Side-chain choices in a minibinder for a pyridoxamine 5'-phosphate oxidase domain protein

A site that mixes nonpolar side chains with charged groups and exposed backbone poses a chemical problem: a binder must cover the greasy surface while compensating polar groups for the water they lose. Here such a site lay on a pyridoxamine 5'-phosphate oxidase N-terminal domain-containing protein, and its partner was a helical minibinder of 89 residues.

Target sequence: MTNVEKISEFLTQAKVFTFLTVDNGQPKGRPFGFHLVDGDRIYFGTGTFKNCFKQLSADPHVEVMAVNGGKFMRYDGLAKIVKDDALLAKVHEAMPQLKETYDKNGWEIVLFYLENGHAEIRGLFEVEEEFDV

Starting binder sequence: SEEAEQALAFAEINLAAIEQYMNSDDFKDNPGNNNSPRKKEVKAYLKKVKEMLKEVKRAIASGDEDDEEILKKLENILMLMEVLFFLID

Computed backbone of the complex, before any changes:
Amino acid sequence: MTNVEKISEFLTQAKVFTFLTVDNGQPKGRPFGFHLVDGDRIYFGTGTFKNCFKQLSADPHVEVMAVNGGKFMRYDGLAKIVKDDALLAKVHEAMPQLKETYDKNGWEIVLFYLENGHAEIRGLFEVEEEFDV
Amino acid sequence: SEEAEQALAFAEINLAAIEQYMNSDDFKDNPGNNNSPRKKEVKAYLKKVKEMLKEVKRAIASGDEDDEEILKKLENILMLMEVLFFLID
């Protein structure tokens, strides 16, 4: 499995994961549930009205933390916003009710990936696997 | 089935956490508008997920639907919860 596939499989099995941002030096976290693999990258999304969008725009240092069984994964990097209509169309195809709800309220989704990514998959006490993305 | 019960437990735990946040003073008072479009959408999705969860629980208890039907309903519930995650914070 490629490194991207390892991360994606872990996120899929976890179903919900925590997305961490920095707000003036203070870590902030909230649940995410969606990711999309396209090419060599894993994409995440946020509404532009959300606190995490404002935070990652001011400081791109971010982390994804997921738990599955007795293991957890940390996947960190620099959030890089992309503007790609074809990619957004894939998100809408996966979540048509998200498109409906955002469109009727005039809300915008942005997509991003983690540049200079690094992942570790851990048991409770040790790193079992570690790699760059 | 075990897979269906695990998915149901997952959905219920996360729904309870979202409802607790929605009922907190921090959410109700911020951004200072009780009828904001975002609050209305979150409430609508929470209500829909709760109704679907009740339906799934009845189906499991009655035994009238097979595992595949129950898992499809749970998959739809999880998809709606993904939308909720795009609305909160």
């Amino acid at each position: 499995m490629t490194n991207v596939e390892k991360i994606s499989e872990f996120l899929t099995q976890a179903k919900v994961f925590t997305f961490l941002t920095v707000d003036n030096g203070q870590p902030k976290g909230r649940p995410f549930g969606f990711h999309l693999v396209d090419g060599d990258r894993i994409y995440f999304g946020t509404g532009t009205f959300k606190n995490c969008f404002k935070q990652l725009s001011a400081d791109p240092h971010v982390e994804v933390m997921a738990v599955n069984g007795g293991k957890f994964m940390r996947y960190d990097g620099l959030a890089k916003i992309v503007k790609d209509d074809a990619l957004l169309a894939k998100v809408h195809e996966a979540m048509p009710q998200l498109k409906e709800t955002y469109d009727k309220n005039g809300w915008e989704i942005v997509l991003f990936y983690l540049e200079n990514g690094h992942a570790e998959i851990r048991g409770l006490f040790e790193v079992e696997e570690e790699f760059d993305v | 089935s075990e897979e269906a019960e695990q998915a149901l437990a997952f959905a219920e735990i996360n729904l309870a956490a979202i409802e607790q946040y929605m009922n907190s003073d921090d959410f109700k008072d911020n951004p200072g508008n009780n009828n904001s479009p975002r609050k209305k959408e979150v409430k609508a999705y929470l209500k829909k997920v709760k109704e679907m969860l009740k339906e799934v629980k009845r189906a499991i208890a009655s035994g009238d639907e097979d595992d595949e039907e129950i898992l499809k309903k749970l998959e739809n519930i999880l998809m709606l919860m993904e939308v909720l995650f795009f609305l909160i914070d």

All structures and binding outcomes were computational estimates, and none was measured.

In the starting model, the binder's helix 4 set Phe86 among the target's Phe34, Gly45, Thr46, Met95, Leu98 and Tyr102. Helix 3 lay along target Thr101 and Trp107, helix 1 approached target Lys15 and Val16, and the tail made hydrogen bonds near target Lys50. Each variant was compared with the parent sequence, meaning the best design up to that point.

The variant with Phe85Val and Phe86Tyr, both in helix 4, was predicted to have reduced affinity. Valine retained the target's Pro31 and Phe32 but fell short of Val16 and Gly33. Tyrosine gained a hydrogen bond to the backbone of target Gly45 and contact with Ile109, while losing packing against Thr46 and Tyr102. Burying a hydroxyl can cost more than its bond repays, though either substitution could have been responsible. Neither was kept.

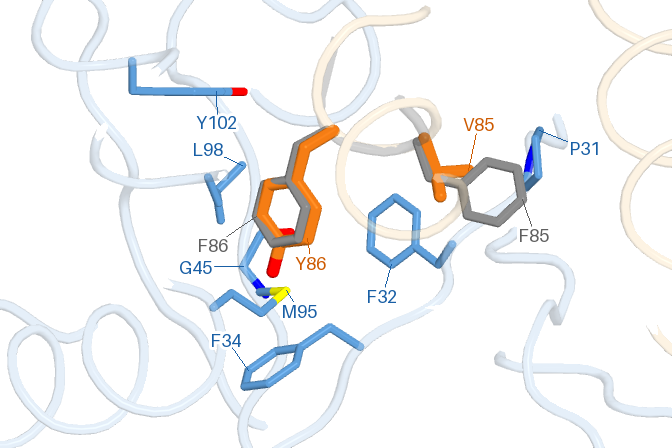
Phe86Tyr and Phe85Val near target Pro31, Phe32, Gly45 and Tyr102, with old side chains gray, new ones orange and target residues blue. Only one of the repeated predictions is pictured each time, with dashes for its possible hydrogen bonds; the text goes by what most predictions agree on, which may be fewer bonds.

According to the prediction, the Glu41Leu, Tyr45Leu and Leu80Phe variant bound worse than the parent sequence. In helix 3, Leu41 still touched the target's Thr101 and Trp107 but could not form the salt bridge to Lys104 or the hydrogen bond to Asn105. Leu45 lost the tyrosine's bonds to target Gln97 and Thr101. Closer contact between Phe80 in helix 4 and target Gln97 apparently did not compensate, and the starting design remained the parent.

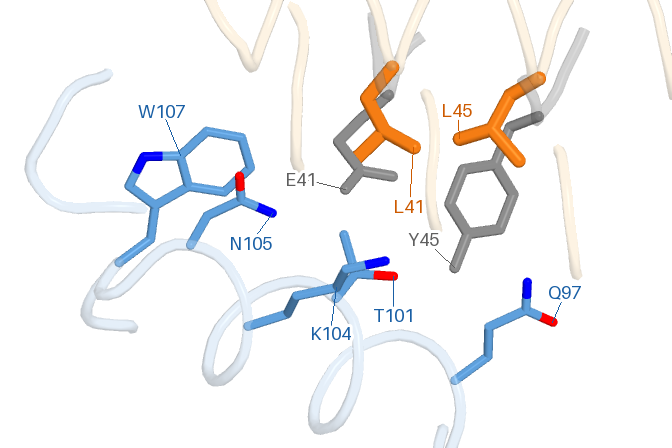
Glu41Leu and Tyr45Leu beside target Gln97, Thr101, Lys104, Asn105 and Trp107.

When Asn14Gln, Asn34Gln and Phe85Leu were introduced, predicted binding improved greatly. In helix 1, Asn14 had only grazed the target's Val16, whereas glutamine, one methylene longer, bonded to its backbone and rested against both it and Lys15. Leu85 kept target Pro31 and Phe32 while releasing Val16 and Gly33, and loop residue 34 made no lasting contact in either form. Elsewhere, binder Tyr21 settled against target Arg30 and Pro31, and binder Asn30 bonded to target Asn51. This broader interface plausibly explained the gain, although no substitution was isolated. All three were carried forward.

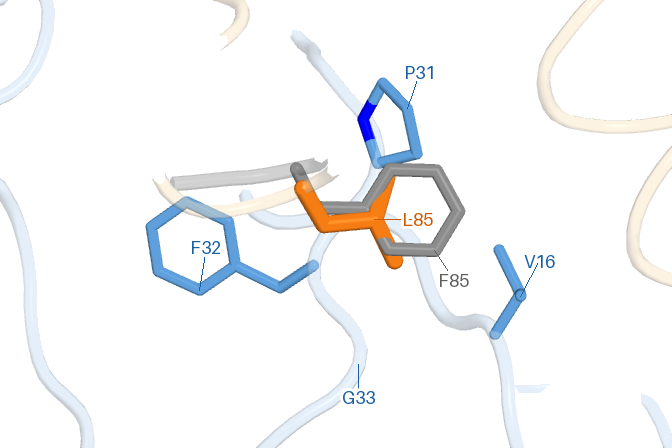
Phe85Leu beside target Val16, Pro31, Phe32 and Gly33.

With Ala17Ile and Val83Ile, the modelled interface was likely better than the parent's. Ile17 in helix 1 just reached the target's Val16, which alanine had not engaged. Ile83 in helix 4 met the same target residues as valine: Met95, Gln97 and Leu98. The larger side chains may have filled space more snugly, but the contacts offered little explanation, and binder Phe86 even lost target Met95. Both substitutions joined the parent sequence.

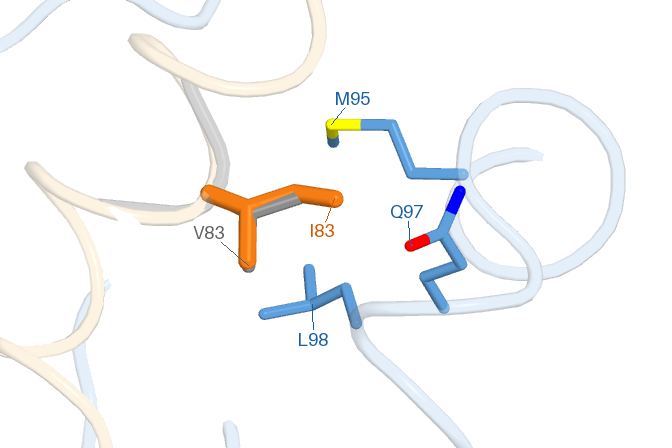
Val83Ile beside target Met95, Gln97 and Leu98.

For the Gln14Trp, Leu85Ser and Asp89Leu variant, computed affinity declined steeply. Trp14 lay against the target's Val16 and Pro31 without glutamine's hydrogen bond, and the small, polar Ser85 left Pro31 and Phe32. At the binder's C terminus, Leu89 exchanged bonds to the backbone of target Asn51 and Cys52 for packing against Arg30 and Pro31. New nonpolar contact seemed a poor return for these losses, and the variant was discarded.

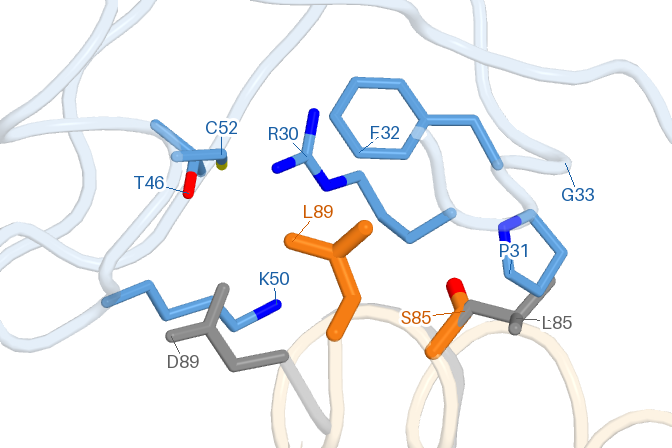
Asp89Leu and Leu85Ser near target Arg30, Pro31, Phe32, Lys50 and Cys52.

Together, Tyr45Ile and Ile88Glu were predicted to reduce affinity sharply and were dropped. Isoleucine lacked the reach and the hydroxyl with which tyrosine engaged the target's Gln97 and Thr101. In the tail, Glu88 preserved the main-chain bond to target Lys50 but placed another negative charge beside binder Asp89, which lost its bond to target Cys52.

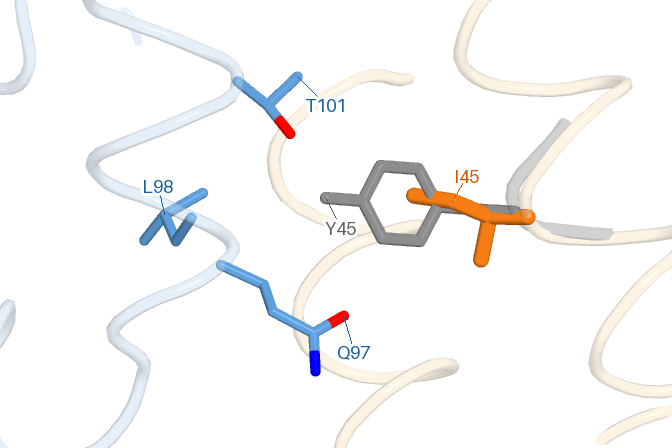
Tyr45Ile near target Gln97, Leu98 and Thr101.

The prediction had the Phe10Gln and Asp89Gln variant binding far worse than the parent, which was retained. Residue 10 in helix 1 still touched the target's Lys15. The longer, neutral Gln89 moved to target Phe32 and Thr46, bonding to the latter and abandoning Asn51 and Cys52. Binder Gln14 also lost its bond to target Val16, so the penalty may have reflected disruption at two stretches of target backbone.

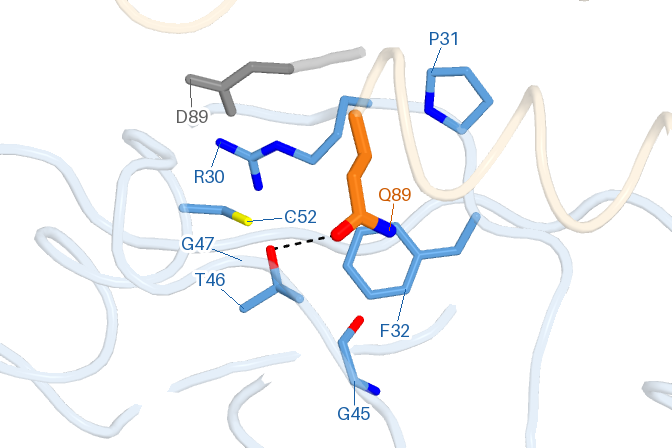
Asp89Gln near target Arg30, Phe32, Thr46 and Cys52.

Introducing Asn30Gln and Phe86Trp severely impaired predicted binding, and neither was kept. The lengthened loop residue 30 lost its hydrogen bond to the target's Asn51. Trp86 retained all of phenylalanine's neighbours and added target Met95, but binder Ile83 lost Met95 and binder Tyr45 lost its bond to target Gln97. The larger ring may have gained contact by displacing the surrounding interface.

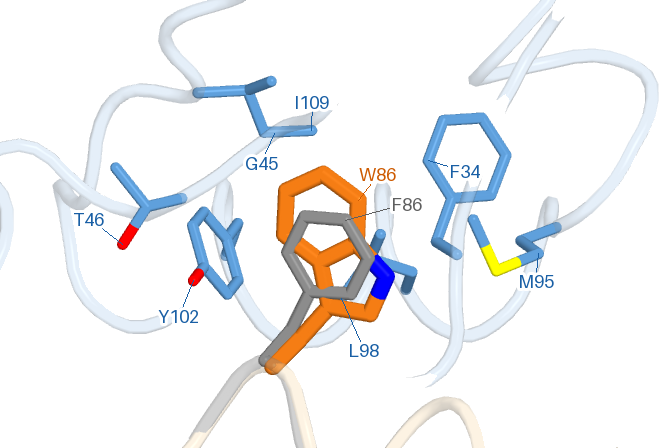
Phe86Trp among target Phe34, Gly45, Met95, Leu98, Tyr102 and Ile109.

With Arg38Lys and Leu80Val, the modelled interface was likely worse, so the parent stood. Lys38 in helix 3 lay against the target's Phe49 and Trp107 as arginine had, although binder Pro37 slipped off Trp107. Val80 lost leucine's faint contact with target Gln97. Arginine's flat guanidinium group may suit aromatic neighbours better than an ammonium group does.

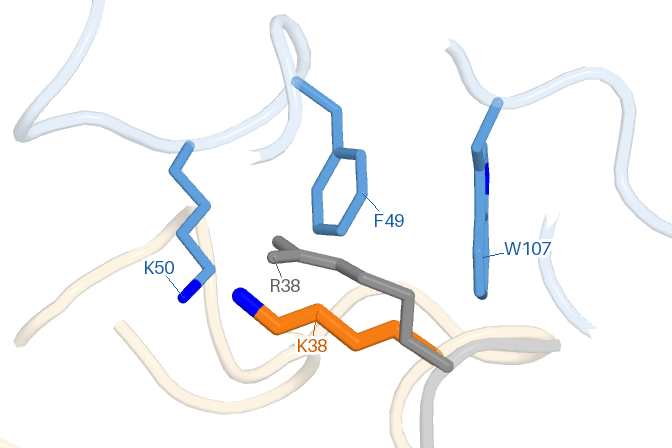
Arg38Lys beside target Phe49, Lys50 and Trp107.

Expected affinity declined for the Phe10Gln and Arg38Ile variant, which was set aside. Both positions kept their target partners, Lys15 for the first and Phe49 and Trp107 for the second. Binder Phe86 exchanged target Ile109 for Met95 and gained a main-chain bond to Lys50, but these shifts did not clearly explain the result.

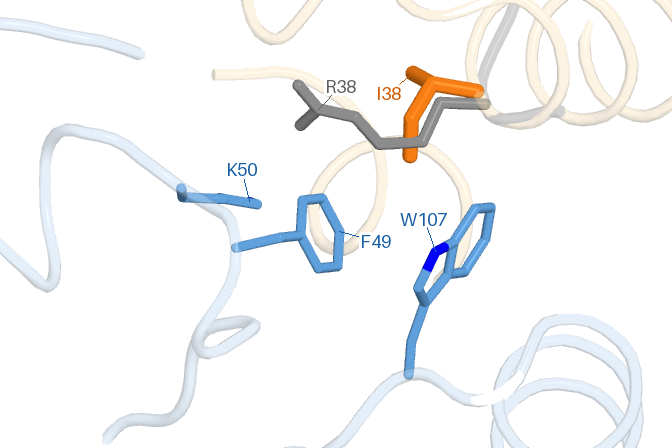
Arg38Ile near target Phe49, Lys50 and Trp107.

The combination of Arg38Ile, Glu82Leu and Ile88Trp was predicted to be strongly affinity-reducing and was not adopted. Ile38 kept its aromatic neighbours, Leu82 in helix 4 stayed against the target's Gly33, and Trp88 added target Pro31. However, binder Ile18, Phe86 and Leu87 lost target Val16, Ile109 and Trp107, respectively, suggesting a poorer fit across the site.

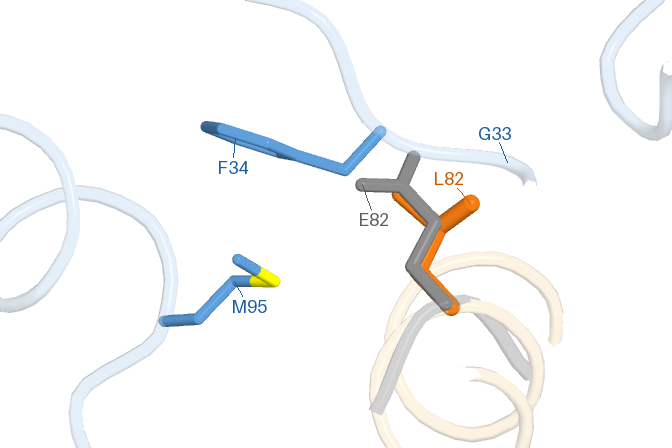
Glu82Leu beside target Gly33, Phe34 and Met95.

The Glu41Asp, Lys48Glu and Phe86Val variant was predicted to bind far worse than the parent and was rejected. It could not be placed reliably on the target, so its contacts were unknown. Valine probably left much of the phenylalanine pocket empty, and aspartate may have been too short for target Lys104 and Asn105. The charge reversal affected a helix 3 residue that had only brushed target Gln97.

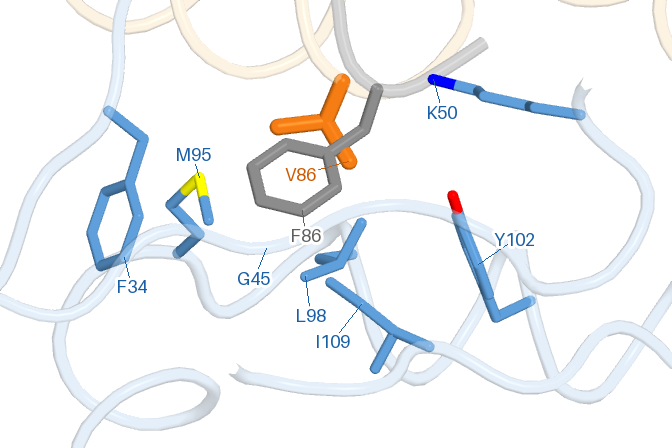
Phe86Val with target Phe34, Gly45, Leu98, Tyr102 and Ile109.

When Asn30Tyr and Leu85Arg were introduced, predicted binding suffered heavily, leaving the parent unchanged. Tyr30 touched the target's Asn51 without hydrogen bonding to it. Arg85 kept leucine's contacts but brought a charge to the nonpolar target residues Pro31 and Phe32. Binder Gln14 and Ile18 also lost interactions with target Val16, hinting that helix 1 had been unsettled.

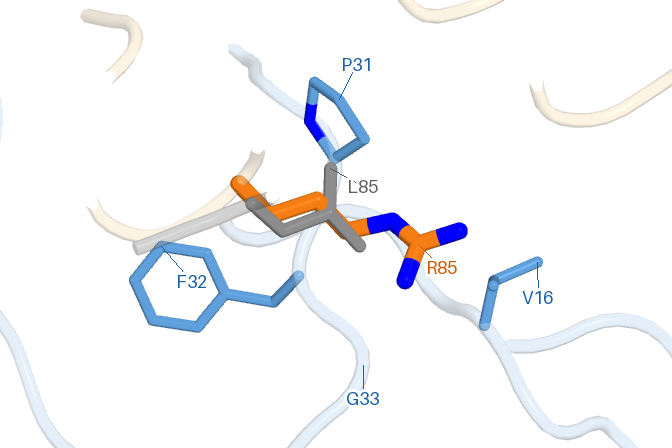
Leu85Arg beside target Val16, Pro31, Phe32 and Gly33.

The interface computed for Arg38Gln with Leu85Val was likely worse than the parent's, and the pair was dropped. Gln38 held the target's Trp107 but lost Phe49, while binder Pro37 came away from Trp107. Val85 kept leucine's partners. Thinner coverage of the aromatic patch was a plausible cause, though the smaller valine could have contributed.

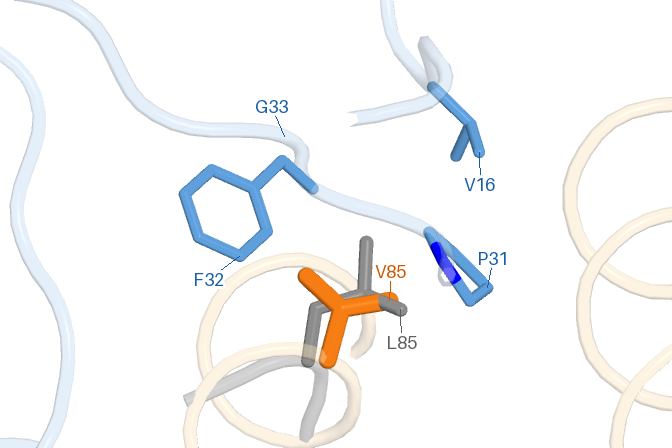
Leu85Val near target Val16, Pro31, Phe32 and Gly33.

For the Asn30Gln, Glu41Leu and Glu82His variant, predicted affinity fell markedly, and the parent was kept. Gln30 touched the target's Asn51 without asparagine's hydrogen bond, and Leu41 again forfeited target Lys104 and Asn105. His82 gained a bond to the backbone of target Gly33, apparently too little to offset the missing polar interactions.

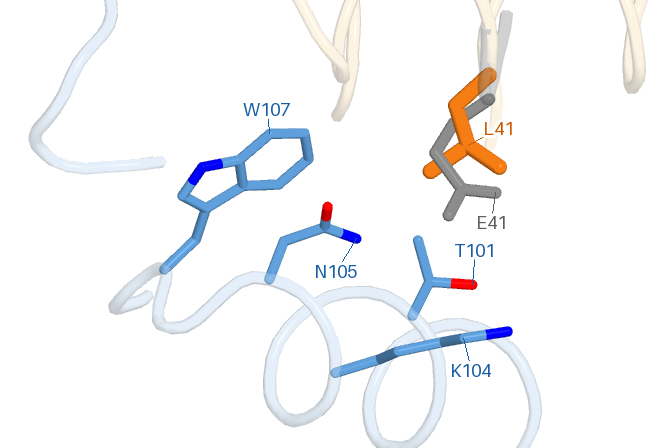
Glu41Leu beside target Thr101, Lys104, Asn105 and Trp107.

Pairing Glu82His with Ile88Gln was predicted to lower affinity greatly, and neither was retained. His82 bonded to the target backbone at Lys15 and Gly33, and Gln88 preserved the main-chain bond to target Lys50. Binder Ile18 and Phe86 lost packing against target Val16 and Tyr102, respectively, but the contacts did not readily account for so large a decline.

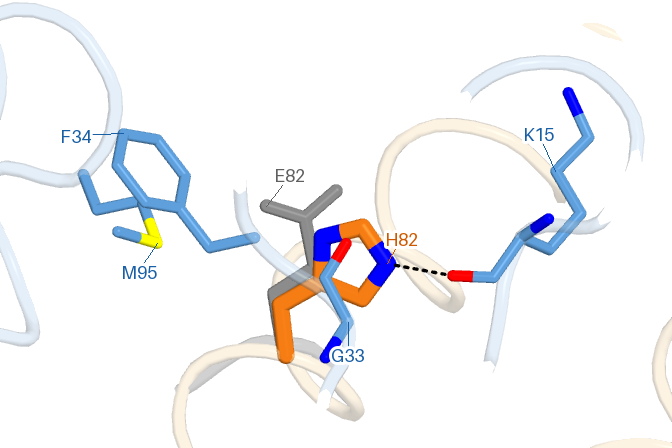
Glu82His near target Lys15, Gly33, Phe34 and Met95.

According to the prediction, the Arg38Leu and Tyr45Phe variant bound worse than the parent, so it too was discarded. Leu38 still met the target's Phe49 and Trp107, although binder Pro37 lost Trp107. Phe45 rested against target Gln97 and Thr101 but could bond to neither. This suggested a role for the tyrosine hydroxyl, though its effect could not be separated from that of replacing arginine.

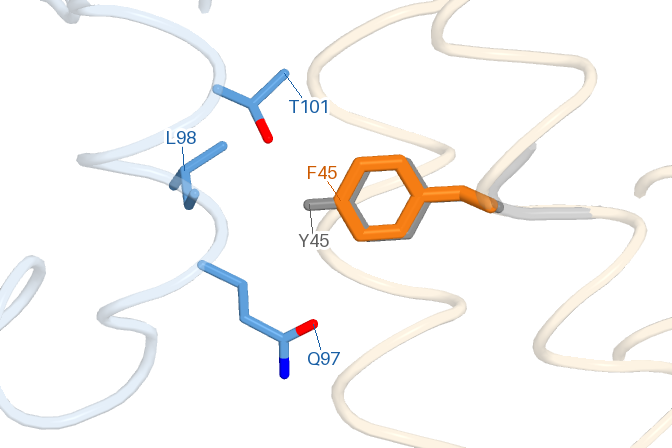
Tyr45Phe beside target Gln97, Leu98 and Thr101.

The best design overall carried Asn14Gln, Ala17Ile, Asn34Gln, Val83Ile and Phe85Leu. Its interface was modelled with confidence, and it was predicted to bind far better than the starting design.

Final binder sequence: SEEAEQALAFAEIQLAIIEQYMNSDDFKDNPGNQNSPRKKEVKAYLKKVKEMLKEVKRAIASGDEDDEEILKKLENILMLMEILLFLID

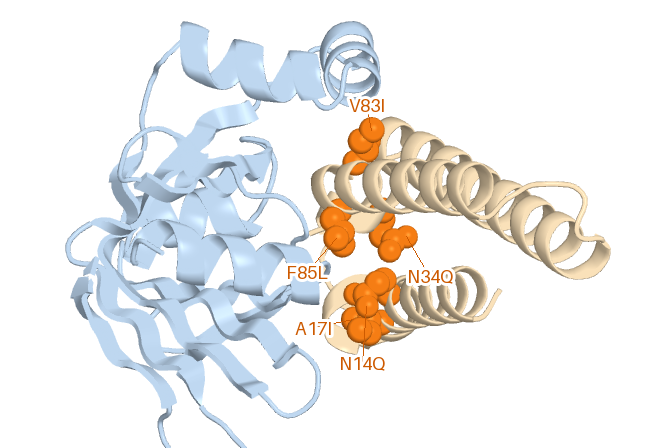
The final complex, with the target pale blue, the binder pale orange and side chains that differ from the start as orange spheres.

The predictions favored a closely fitted nonpolar core on helix 4. Binder Phe86 occupied the pocket lined by target Phe34, Leu98, Tyr102 and Ile109, flanked by Ile83 on target Met95 and Leu98, Leu85 on target Pro31 and Phe32, and Leu87 on target Tyr102 and Trp107. Binder Ile18 and Tyr21 extended the packing to target Val16 and Pro31, while binder Pro37 and Arg38 covered the aromatic patch around target Trp107.

Around this core, the predictions favored polar side chains of particular lengths: Gln14 for the target's Val16 backbone, Asn30 for its Asn51, Glu41 for its Lys104 and Asn105, Tyr45 for its Gln97 and Thr101, and Asp89 for its backbone at Asn51 and Cys52. They disfavored variants that made these positions nonpolar, resized Phe86, put a small or charged residue at 85, or replaced Arg38, Glu82 or Ile88. Because substitutions always came in groups, each preference remained an inference, but the pattern favored extending the interface while preserving its core packing and the hydrogen bonds around it.